Improving a nanobody against a bacterial DUF5615 protein

The target is a DUF5615 domain-containing protein from bacteria.

Target sequence: MRLLSDENFNGNIVRGLFLRQPSLDLLRVQDVNLLHVDDPEILEWAAKNNRILLTHDRATMPDFAYERLFKNQKMSGMFVVSDRMSVRQAIDELLLIIEVTEQSEWDAKVLYLPLD

Starting nanobody, numbered sequentially along the chain: AVQLQASGGGFVQPGGSLRLSCAASGFGFRVLRMGWFRQAPGKEREFVSAINFRTGRTYYADSVKGRFTISRDNSKNTVYLQMNSLRAEDTATYYCAAVVYDRGTGVADMYWGQGTQVTVSS

This is the structural model for those sequences.
Amino acid sequence: MRLLSDENFNGNIVRGLFLRQPSLDLLRVQDVNLLHVDDPEILEWAAKNNRILLTHDRATMPDFAYERLFKNQKMSGMFVVSDRMSVRQAIDELLLIIEVTEQSEWDAKVLYLPLD
Amino acid sequence: AVQLQASGGGFVQPGGSLRLSCAASGFGFRVLRMGWFRQAPGKEREFVSAINFRTGRTYYADSVKGRFTISRDNSKNTVYLQMNSLRAEDTATYYCAAVVYDRGTGVADMYWGQGTQVTVSS
């Protein structure tokens, strides 16, 4: 599964994911020269590079994703991780999703964590 | 499951008006965004208008700005499209679409309704 984390995504979650799955294909916007880039441009890049976006933003980033859907623009998926989740819970739920789903299942979809 | 039911299409003379409506029904859902697309014979489906159900922000294709007005009723999970100053080129099948959050899965996804025909001819 190919992932992209936004600028404000919790670094402790990213580090913990790599500790438990060292082969994880996760890039940060910092790693691909997307710092200080507007949200619509991040989503365009993620779509072009077939990456699911990880974010804590529950309002603005999802609204731009929905706008892309209504413009018939590709949106490769988004996981909205609540900033109220513990780092351990976020890592556990993300790894479960990565293990039990395929990348293509998330095309045009936004998943909200925690899972119920 | 969520179902979208569109209505209000019909035949009208140029310069006339029509009002479309689309209601979302089902259990355990929240409407995030609703809107309208249209498709004329031999053409690709095109965006017409949308409204963000959370903020009320509206969006319009350039071809309909100033003539069409989108509105919502959150209590009825319903979107309306008021179409004024209709032209022959507005003739199409109009489709309702929605982004809907499913509380059972935690997933927001896009749903489509059945088309309603709008015909503008003298």
């Amino acid at each position: 599964m190919r992932l992209l984390s936004d600028e404000n995504f919790n670094g402790n979650i990213v580090r913990g994911l790599f500790l438990r799955q060292p082969s994880l294909d996760l890039l940060r916007v910092q790693d691909v020269n997307l710092l200080h880039v507007d949200d619509p441009e991040i989503l365009e890049w993620a779509a072009k590079n077939n990456r699911i976006l990880l974010t804590h933003d529950r309002a603005t980033m999802p609204d731009f994703a929905y706008e892309r859907l209504f413009k018939n623009q590709k949106m490769s998926g988004m996981f909205v991780v609540s900033d109220r989740m513990s780092v351990r819970q976020a890592i556990d739920e993300l790894l479960l999703i990565i293990e039990v789903t395929e990348q293509s299942e998330w095309d045009a979809k936004v998943l909200y964590l925690p899972l119920d | 499951a969520v179902q979208l039911q569109a209505s209000g299409g019909g035949f009208v003379q140029p310069g006339g008006s029509l009002r479309l409506s689309c209601a979302a029904s089902g259990f355990g859902f929240r409407v995030l965004r609703m809107g309208w697309f249209r498709q004329a014979p031999g053409k690709e489906r095109e965006f017409v208008s949308a409204i963000n159900f959370r903020t009320g922000r509206t969006y319009y294709a350039d071809s309909v700005k100033g003539r069409f007005t989108i509105s919502r009723d959150n209590s009825k999970n319903t979107v309306y499209l008021q179409m004024n100053s209709l032209r022959a080129e507005d003739t199409a099948t109009y489709y309702c679409a929605a982004v809907v959050y499913d509380r059972g899965t935690g997933v927001a996804d896009m749903y489509w309704g059945q088309g309603t025909q709008v015909t503008v001819s003298s």

All structures and effects described here are computed, from predicted models judged at their binding interface, and none is measured.

Q: In the nanobody's CDR1, R33 hydrogen bonds to the backbone of target D63 and lies against target Y66 and F70. What does R33K, which keeps the charge, do?

A: The predicted effect is negative. Lysine still touches F70 but gives up Y66 and the hydrogen bond. It probably keeps the cost of placing a charge beside aromatic rings while lacking arginine's reach and flat tip.

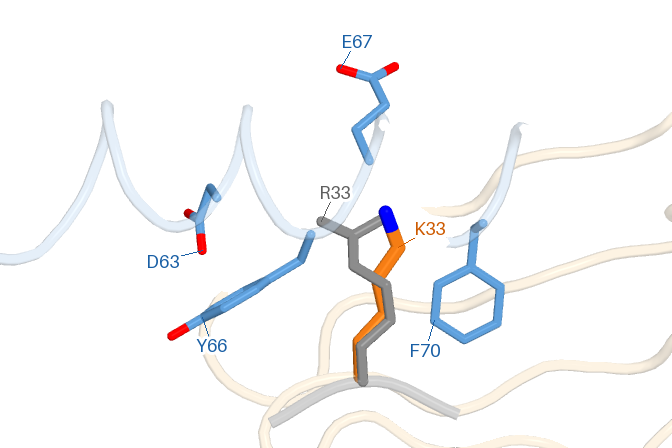
R33K beside target D63, Y66, E67 and F70, with the old side chain gray, the new one orange and target residues blue. The close-ups each come from a single predicted structure, whose polar contacts are dashed; only those that persist from model to model count as bonds in the text.

Q: The nanobody's A108, in CDR3, touches target Y66 and forms a backbone hydrogen bond with target V110. How does A108D fare?

A: This mutation has a negative predicted effect. Aspartate keeps the backbone bond and adds hydrogen bonds to target Y66 and Y112. Meanwhile, binder V107 shifts from target K109 to L111, and binder A97 loses target F70. Stripping water from the carboxylate may cost more than the new bonds return.

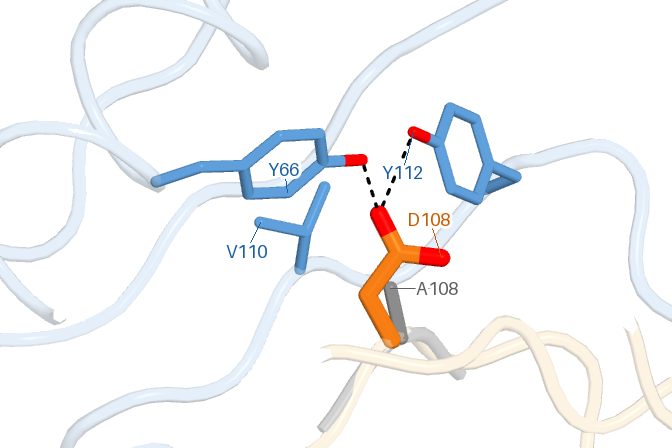
A108D with target Y66, V110 and Y112.

Q: At the base of CDR3, binder A97 rests its methyl group against target F70. What happens with the aromatic replacement A97F?

A: The predicted effect is strongly negative. The mutant cannot be placed reliably on the target, so there are no new contacts to read. A likely explanation is that the added ring fills space that F70 needs.

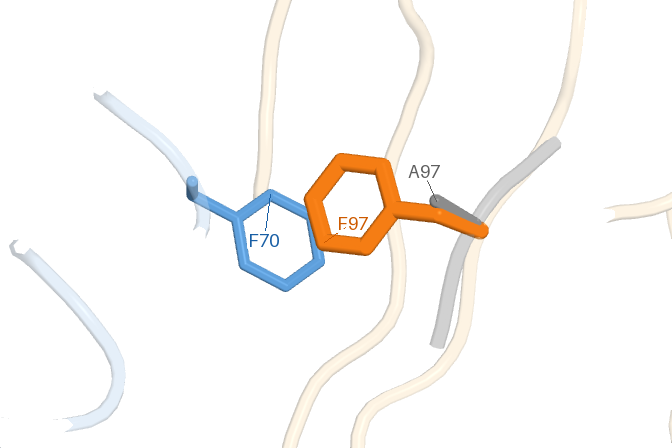
A97F laid onto the earlier design's pose, with target F70.

Q: Binder G35, in CDR1, has no side chain and only grazes target F70. What follows from G35F?

A: A large negative effect is predicted, and the model finds no dependable arrangement of the complex. Glycine's slight contact may understate its role, since having no side chain could be what leaves room for the target's ring.

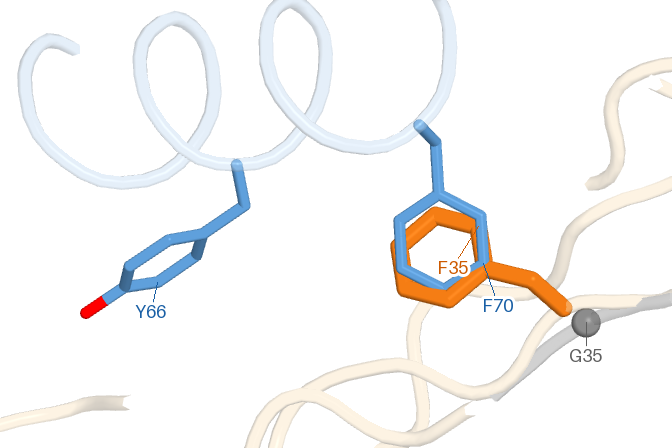
G35F superimposed on the earlier design's pose, with target Y66 and F70.

Q: Binder N52, in CDR2, hydrogen bonds to target D63, while binder T105, in CDR3, hardly reaches target L111. What does N52K + T105W do?

A: For the pair, the predicted effect is negative. K52 forms a salt bridge with D63, but binder R54 loses its own bridge to that residue, and binder A97 loses target F70. W105 still only brushes L111. The lysine may simply displace an existing partner, though the two mutations cannot be judged separately here.

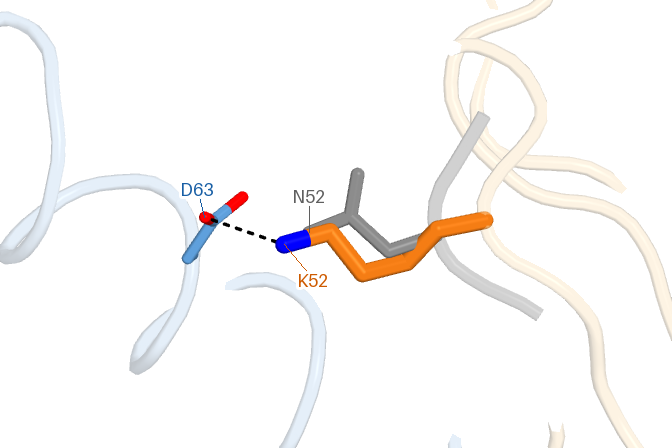
N52K with target D63.

Q: Binder R33 still bonds to the backbone of target D63 and leans on target Y66 and F70. How does the uncharged R33M compare?

A: The predicted effect is positive, and this mutant becomes the best design so far. Methionine forgoes the hydrogen bond but keeps both rings and adds contact with target E67, which binder Y59 now touches too. Set beside R33K, this suggests that covering the rings with a flexible, nonpolar chain matters more than carrying a charge.

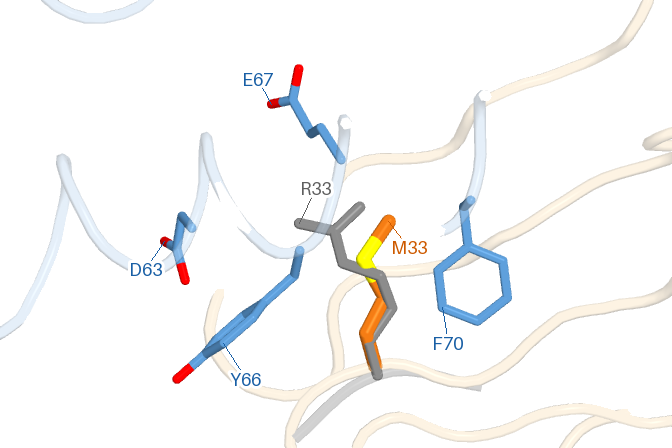
R33M among target D63, Y66, E67 and F70.

Q: With R33M carried forward, its CDR1 neighbor L32 sits against target Y66. What does L32Y change?

A: The predicted effect is neutral, so leucine stays. Tyrosine touches target Y112 as well as Y66, and binder V107 gains target W106, but binder M33 loses target E67. The gains and the loss may roughly cancel.

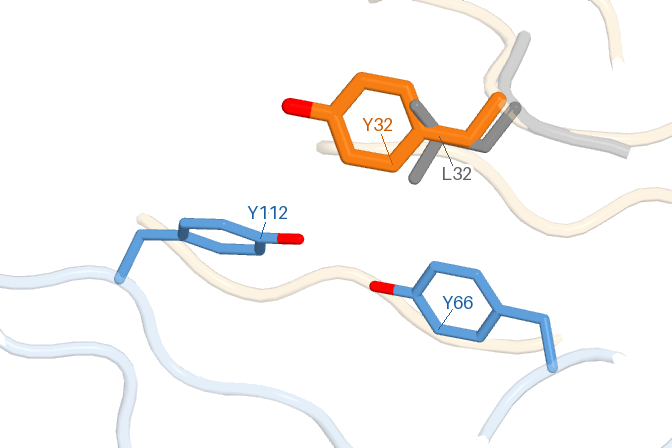
L32Y with target Y66 and Y112.

Q: Binder V107 touches target K109 and lies between two CDR3 residues that pair their backbones with a target strand. What is the result of V107Y?

A: Its predicted effect is negative, even though tyrosine spreads across target W106, K109 and L111. The contacts alone do not explain this. One possibility is that valine, which branches close to the backbone, better supports the extended shape needed for strand pairing.

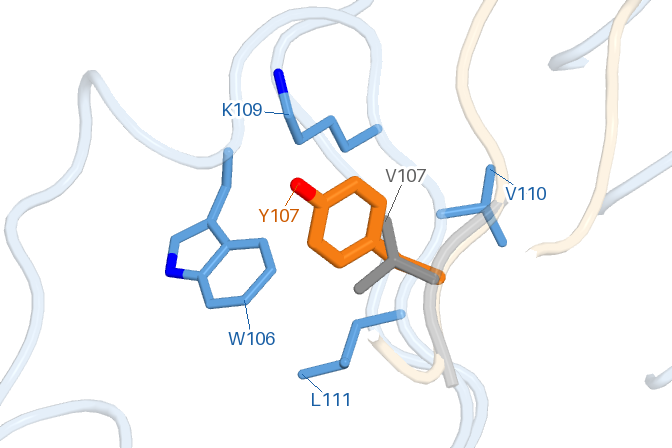
V107Y beside target W106, K109, V110 and L111.

Q: Binder A108 still touches target Y66 and pairs with the backbone of target V110. What does A108D do in a design that carries R33M?

A: Here the predicted effect is strongly negative. Aspartate again hydrogen bonds to target Y66 and Y112. Binder R54 gains a bond to the backbone of target A59, while binder M33 loses target E67. A setback in both backgrounds supports the idea that this spot tolerates a carboxylate poorly, even with hydrogen bond partners nearby.

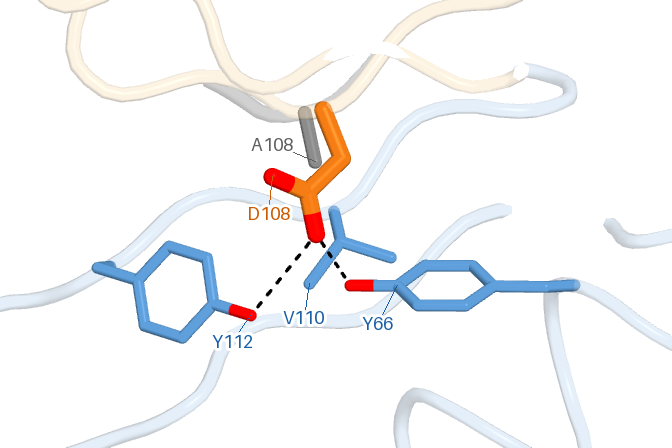
A108D next to target Y66, V110 and Y112.

Q: Binder V107 offers a short nonpolar side chain to target K109. What happens when V107K puts a long, basic one there?

A: The mutant shows a large negative predicted effect. Lysine contacts target W106 instead of K109, and binder M33 loses target E67. Repulsion between the two lysines may contribute, along with the loss of valine's compact, branched shape.

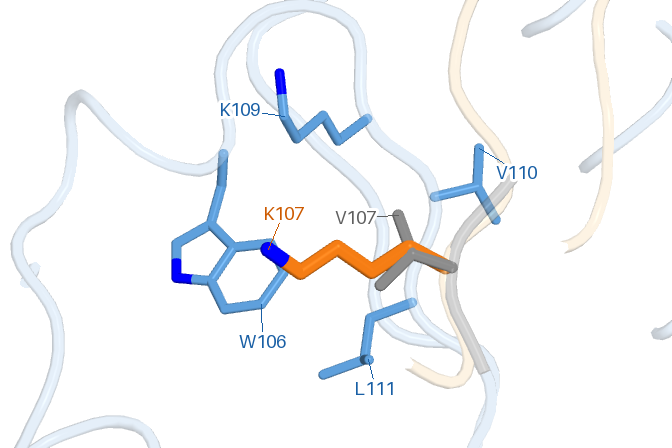
V107K with target W106, K109, V110 and L111.

Q: Binder A50, in CDR2, touches target F70, and binder V99, in CDR3, touches both Y66 and F70. How does A50F + V99K fare?

A: The predicted effect is strongly negative, and no trustworthy model of the complex emerges. The phenylalanine could crowd F70, and the lysine would bring a charge into nonpolar surroundings. Either or both could be responsible.

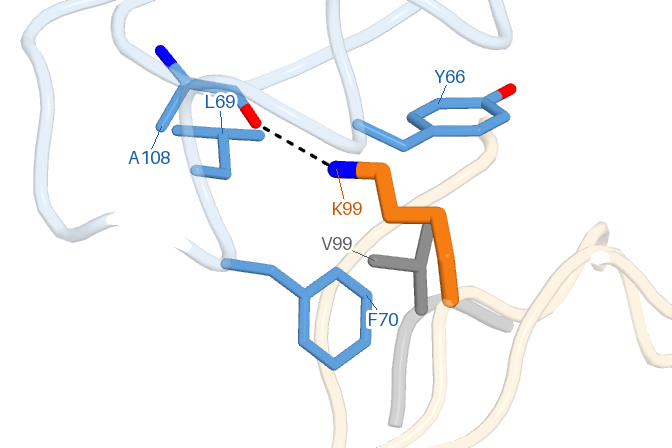
V99K with target Y66, L69, F70 and A108.

Q: Target K109, which binder V107 rests against, is basic. What does the acidic V107E do?

A: A strongly negative effect is predicted. Glutamate does form a salt bridge with K109, and it touches target W106, but valine's packing against K109 is gone. Since both charges fare badly here, the position probably depends more on nonpolar, strand-friendly character than on charge pairing.

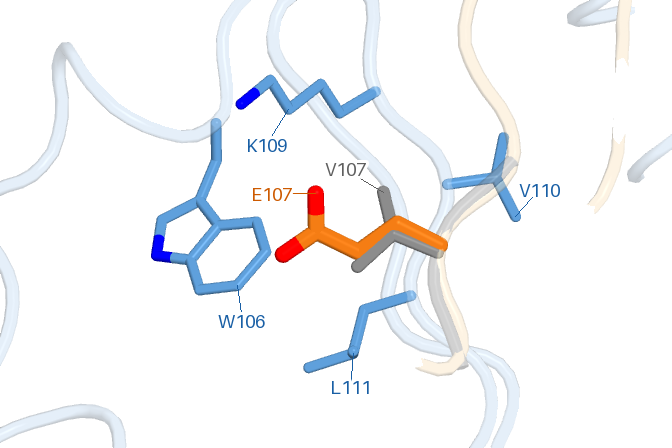
V107E near target W106, K109, V110 and L111.

Q: In CDR2, binder R54 forms a salt bridge with target D63. What comes of reversing its charge with R54D?

A: The predicted effect is negative. Aspartate makes no lasting contact with the target, and binder M33 loses target E67. The simplest reading is that the bridge is useful, and that a short acidic side chain facing another acid offers nothing in its place.

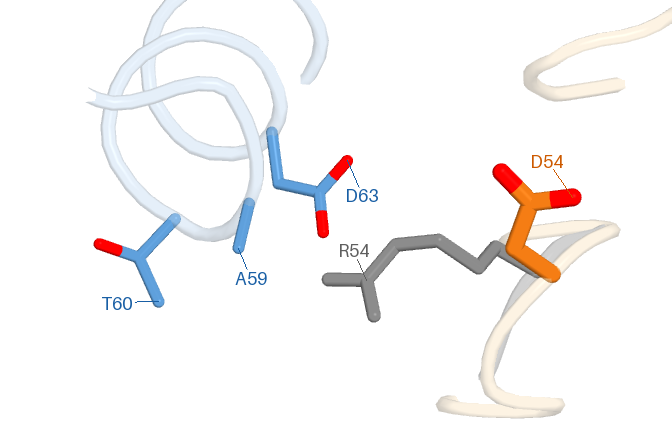
R54D with target A59, T60 and D63.

Q: Binder N52 hydrogen bonds to the same target D63. What happens with N52L, which is similar in size but nonpolar?

A: The effect is predicted to be positive, and N52L joins R33M in the best design so far. Leucine lies against D63 without a hydrogen bond, and binder R54 keeps its salt bridge. Asparagine's bond may be worth little more than one to water, whereas leucine can cover the surface without competing for the carboxylate.

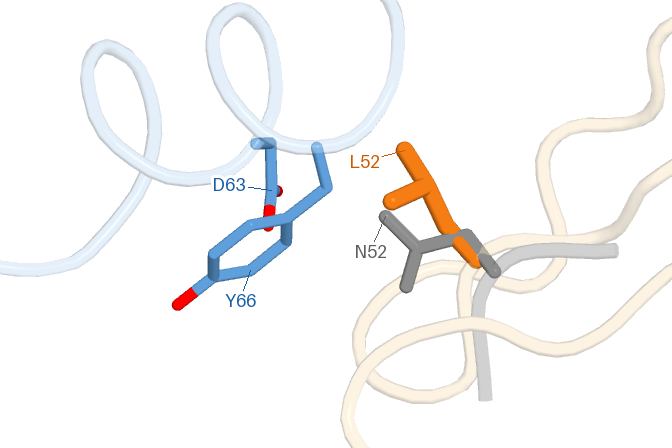
N52L with target D63 and Y66.

Q: Binder L32 touches target Y66, and binder G106, in CDR3, pairs its backbone with that of target Y112. What does L32N + G106R do?

A: Together they have a positive predicted effect, and both are carried forward with R33M + N52L. N32 stays against Y66 and adds a hydrogen bond to it. R106 keeps the backbone pairing, bonds to the backbone of target P114 and lies along target L115. Each plausibly helps by adding to a contact it preserves, but neither is tested alone.

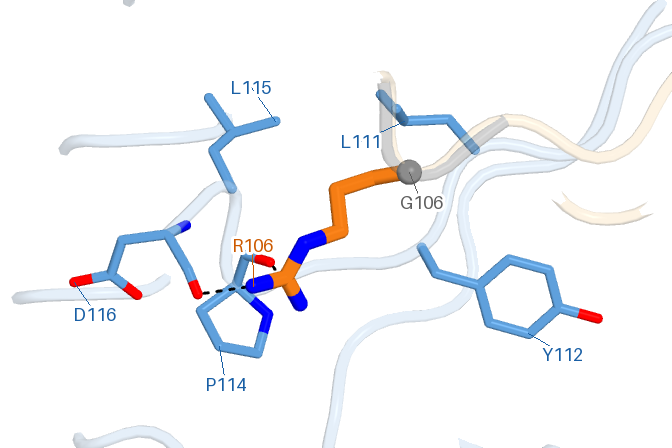
G106R alongside target L111, Y112, P114, L115 and D116.

Q: Binder V99 sits against target Y66 and F70. Does the extra carbon of V99I make a difference?

A: The prediction is essentially unchanged, and valine stays. Isoleucine keeps both rings and also reaches target L69. There seems to be room for a slightly larger nonpolar residue, with little to gain from filling it.

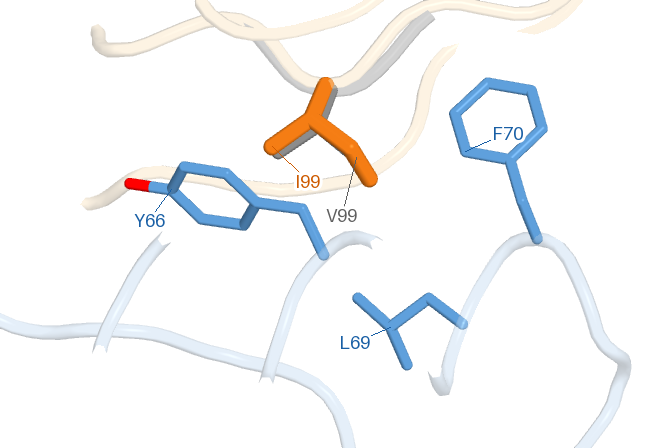
V99I with target Y66, L69 and F70.

Q: Binder L52 now rests on target D63, in an acidic stretch of helix. How does L52K fare?

A: The predicted effect is large and negative. Lysine touches target D63 and E67 and forms a salt bridge with the latter, but binder M33 loses E67 and binder R54 loses a contact with target A59. As in the earlier mutant with K52, a new bridge seems to come at the expense of the neighbors.

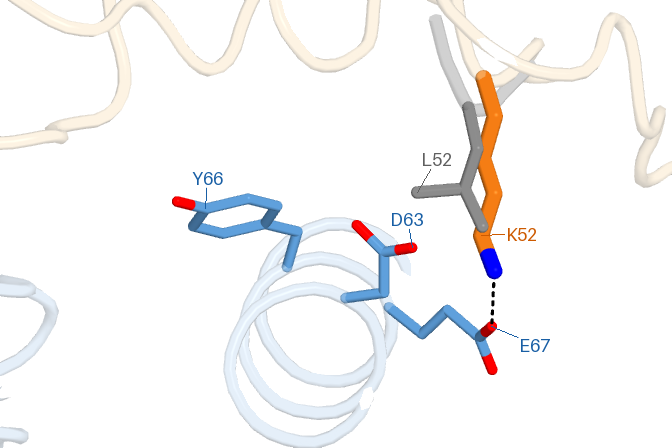
L52K with target D63, Y66 and E67.

Q: In CDR3, binder Y101 lies against target Y112. What does Y101E do?

A: Its predicted effect is neutral, so the best design so far keeps tyrosine. Glutamate still touches Y112, and binder R106 now packs against that residue too. An aromatic ring appears dispensable here, perhaps because the arginine helps cover the same surface.

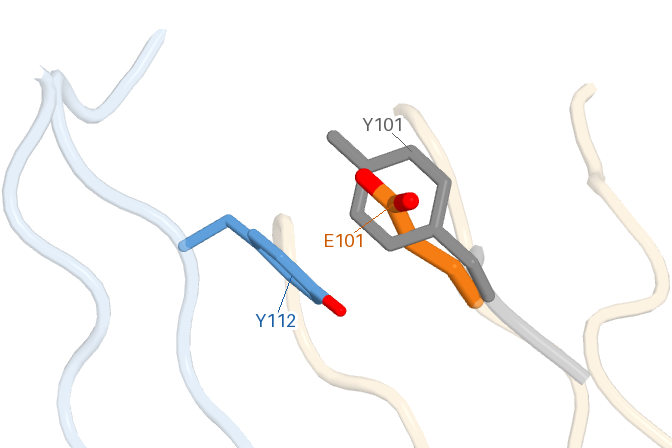
Y101E with target Y112.

Q: Binder V107 remains in contact with target K109. What is the result of V107I?

A: No real change is predicted, and valine is retained. Isoleucine keeps K109 and adds target W106. Of the replacements tried here, it alone is tolerated and it alone shares valine's nonpolar, beta-branched shape, which supports the idea that this shape is what counts.

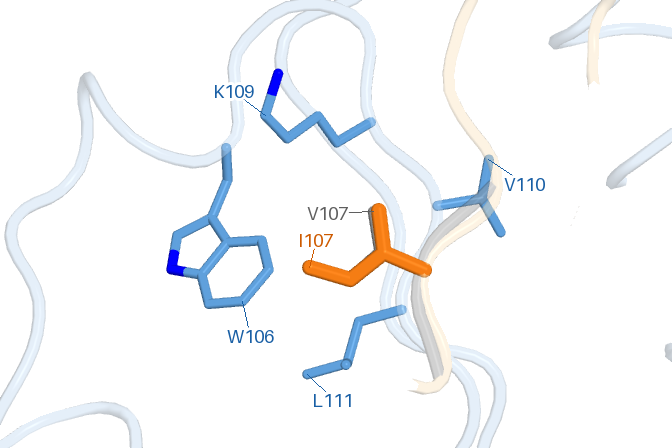
V107I beside target W106, K109, V110 and L111.

The best design overall carries L32N + R33M + N52L + G106R. Relative to the start, their combined predicted effect is strongly positive, and the interface is modelled with confidence.

Final sequence: AVQLQASGGGFVQPGGSLRLSCAASGFGFRVNMMGWFRQAPGKEREFVSAILFRTGRTYYADSVKGRFTISRDNSKNTVYLQMNSLRAEDTATYYCAAVVYDRGTRVADMYWGQGTQVTVSS

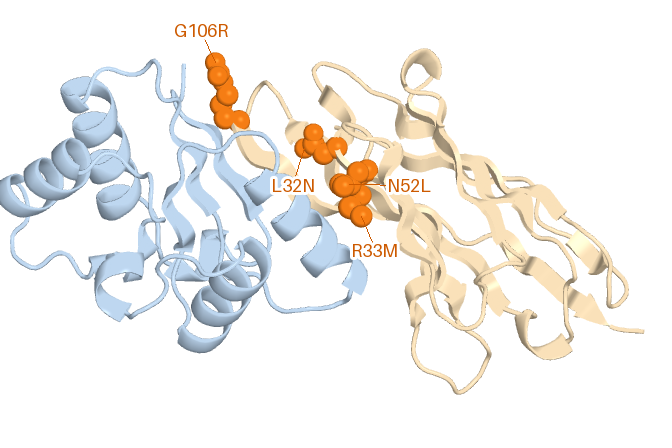
The whole final complex, with the target pale blue, the binder pale orange and the side chains that differ from the start as orange spheres.

The predictions favor a nanobody that gives target F70 a nonpolar pocket with room to enter. Binder M33, A50, A97, V99 and M110 line it, together with framework residues F37 and F47. Binder positions 35 and 97 are best kept small, and perhaps 50 too, although it changes only as part of a pair. Position 99 accepts valine or isoleucine, and at 33 methionine, which spans target Y66, E67 and F70, is preferred to either basic residue.

Around target D63, the favored arrangement is a salt bridge from binder R54 with an uncharged leucine at 52. Along the target strand from K109 to Y112, the models favor backbone pairing through binder positions 106 and 108, with valine or isoleucine at 107 and a small alanine at 108. Binder D109 adds a salt bridge to target K109, though its worth is untested. Binder N32 and R106 are favored as a pair, bonding to target Y66 and the backbone of P114, while position 101 tolerates glutamate in place of tyrosine.

The predictions argue against bulky rings in the pocket for target F70, lysine at binder 33 or 52, aspartate at 54 or 108, and charged or aromatic residues at 107. Several of these add hydrogen bonds or salt bridges and still weaken predicted binding, so a new polar contact should be weighed against the packing it disturbs and the charge it may bury.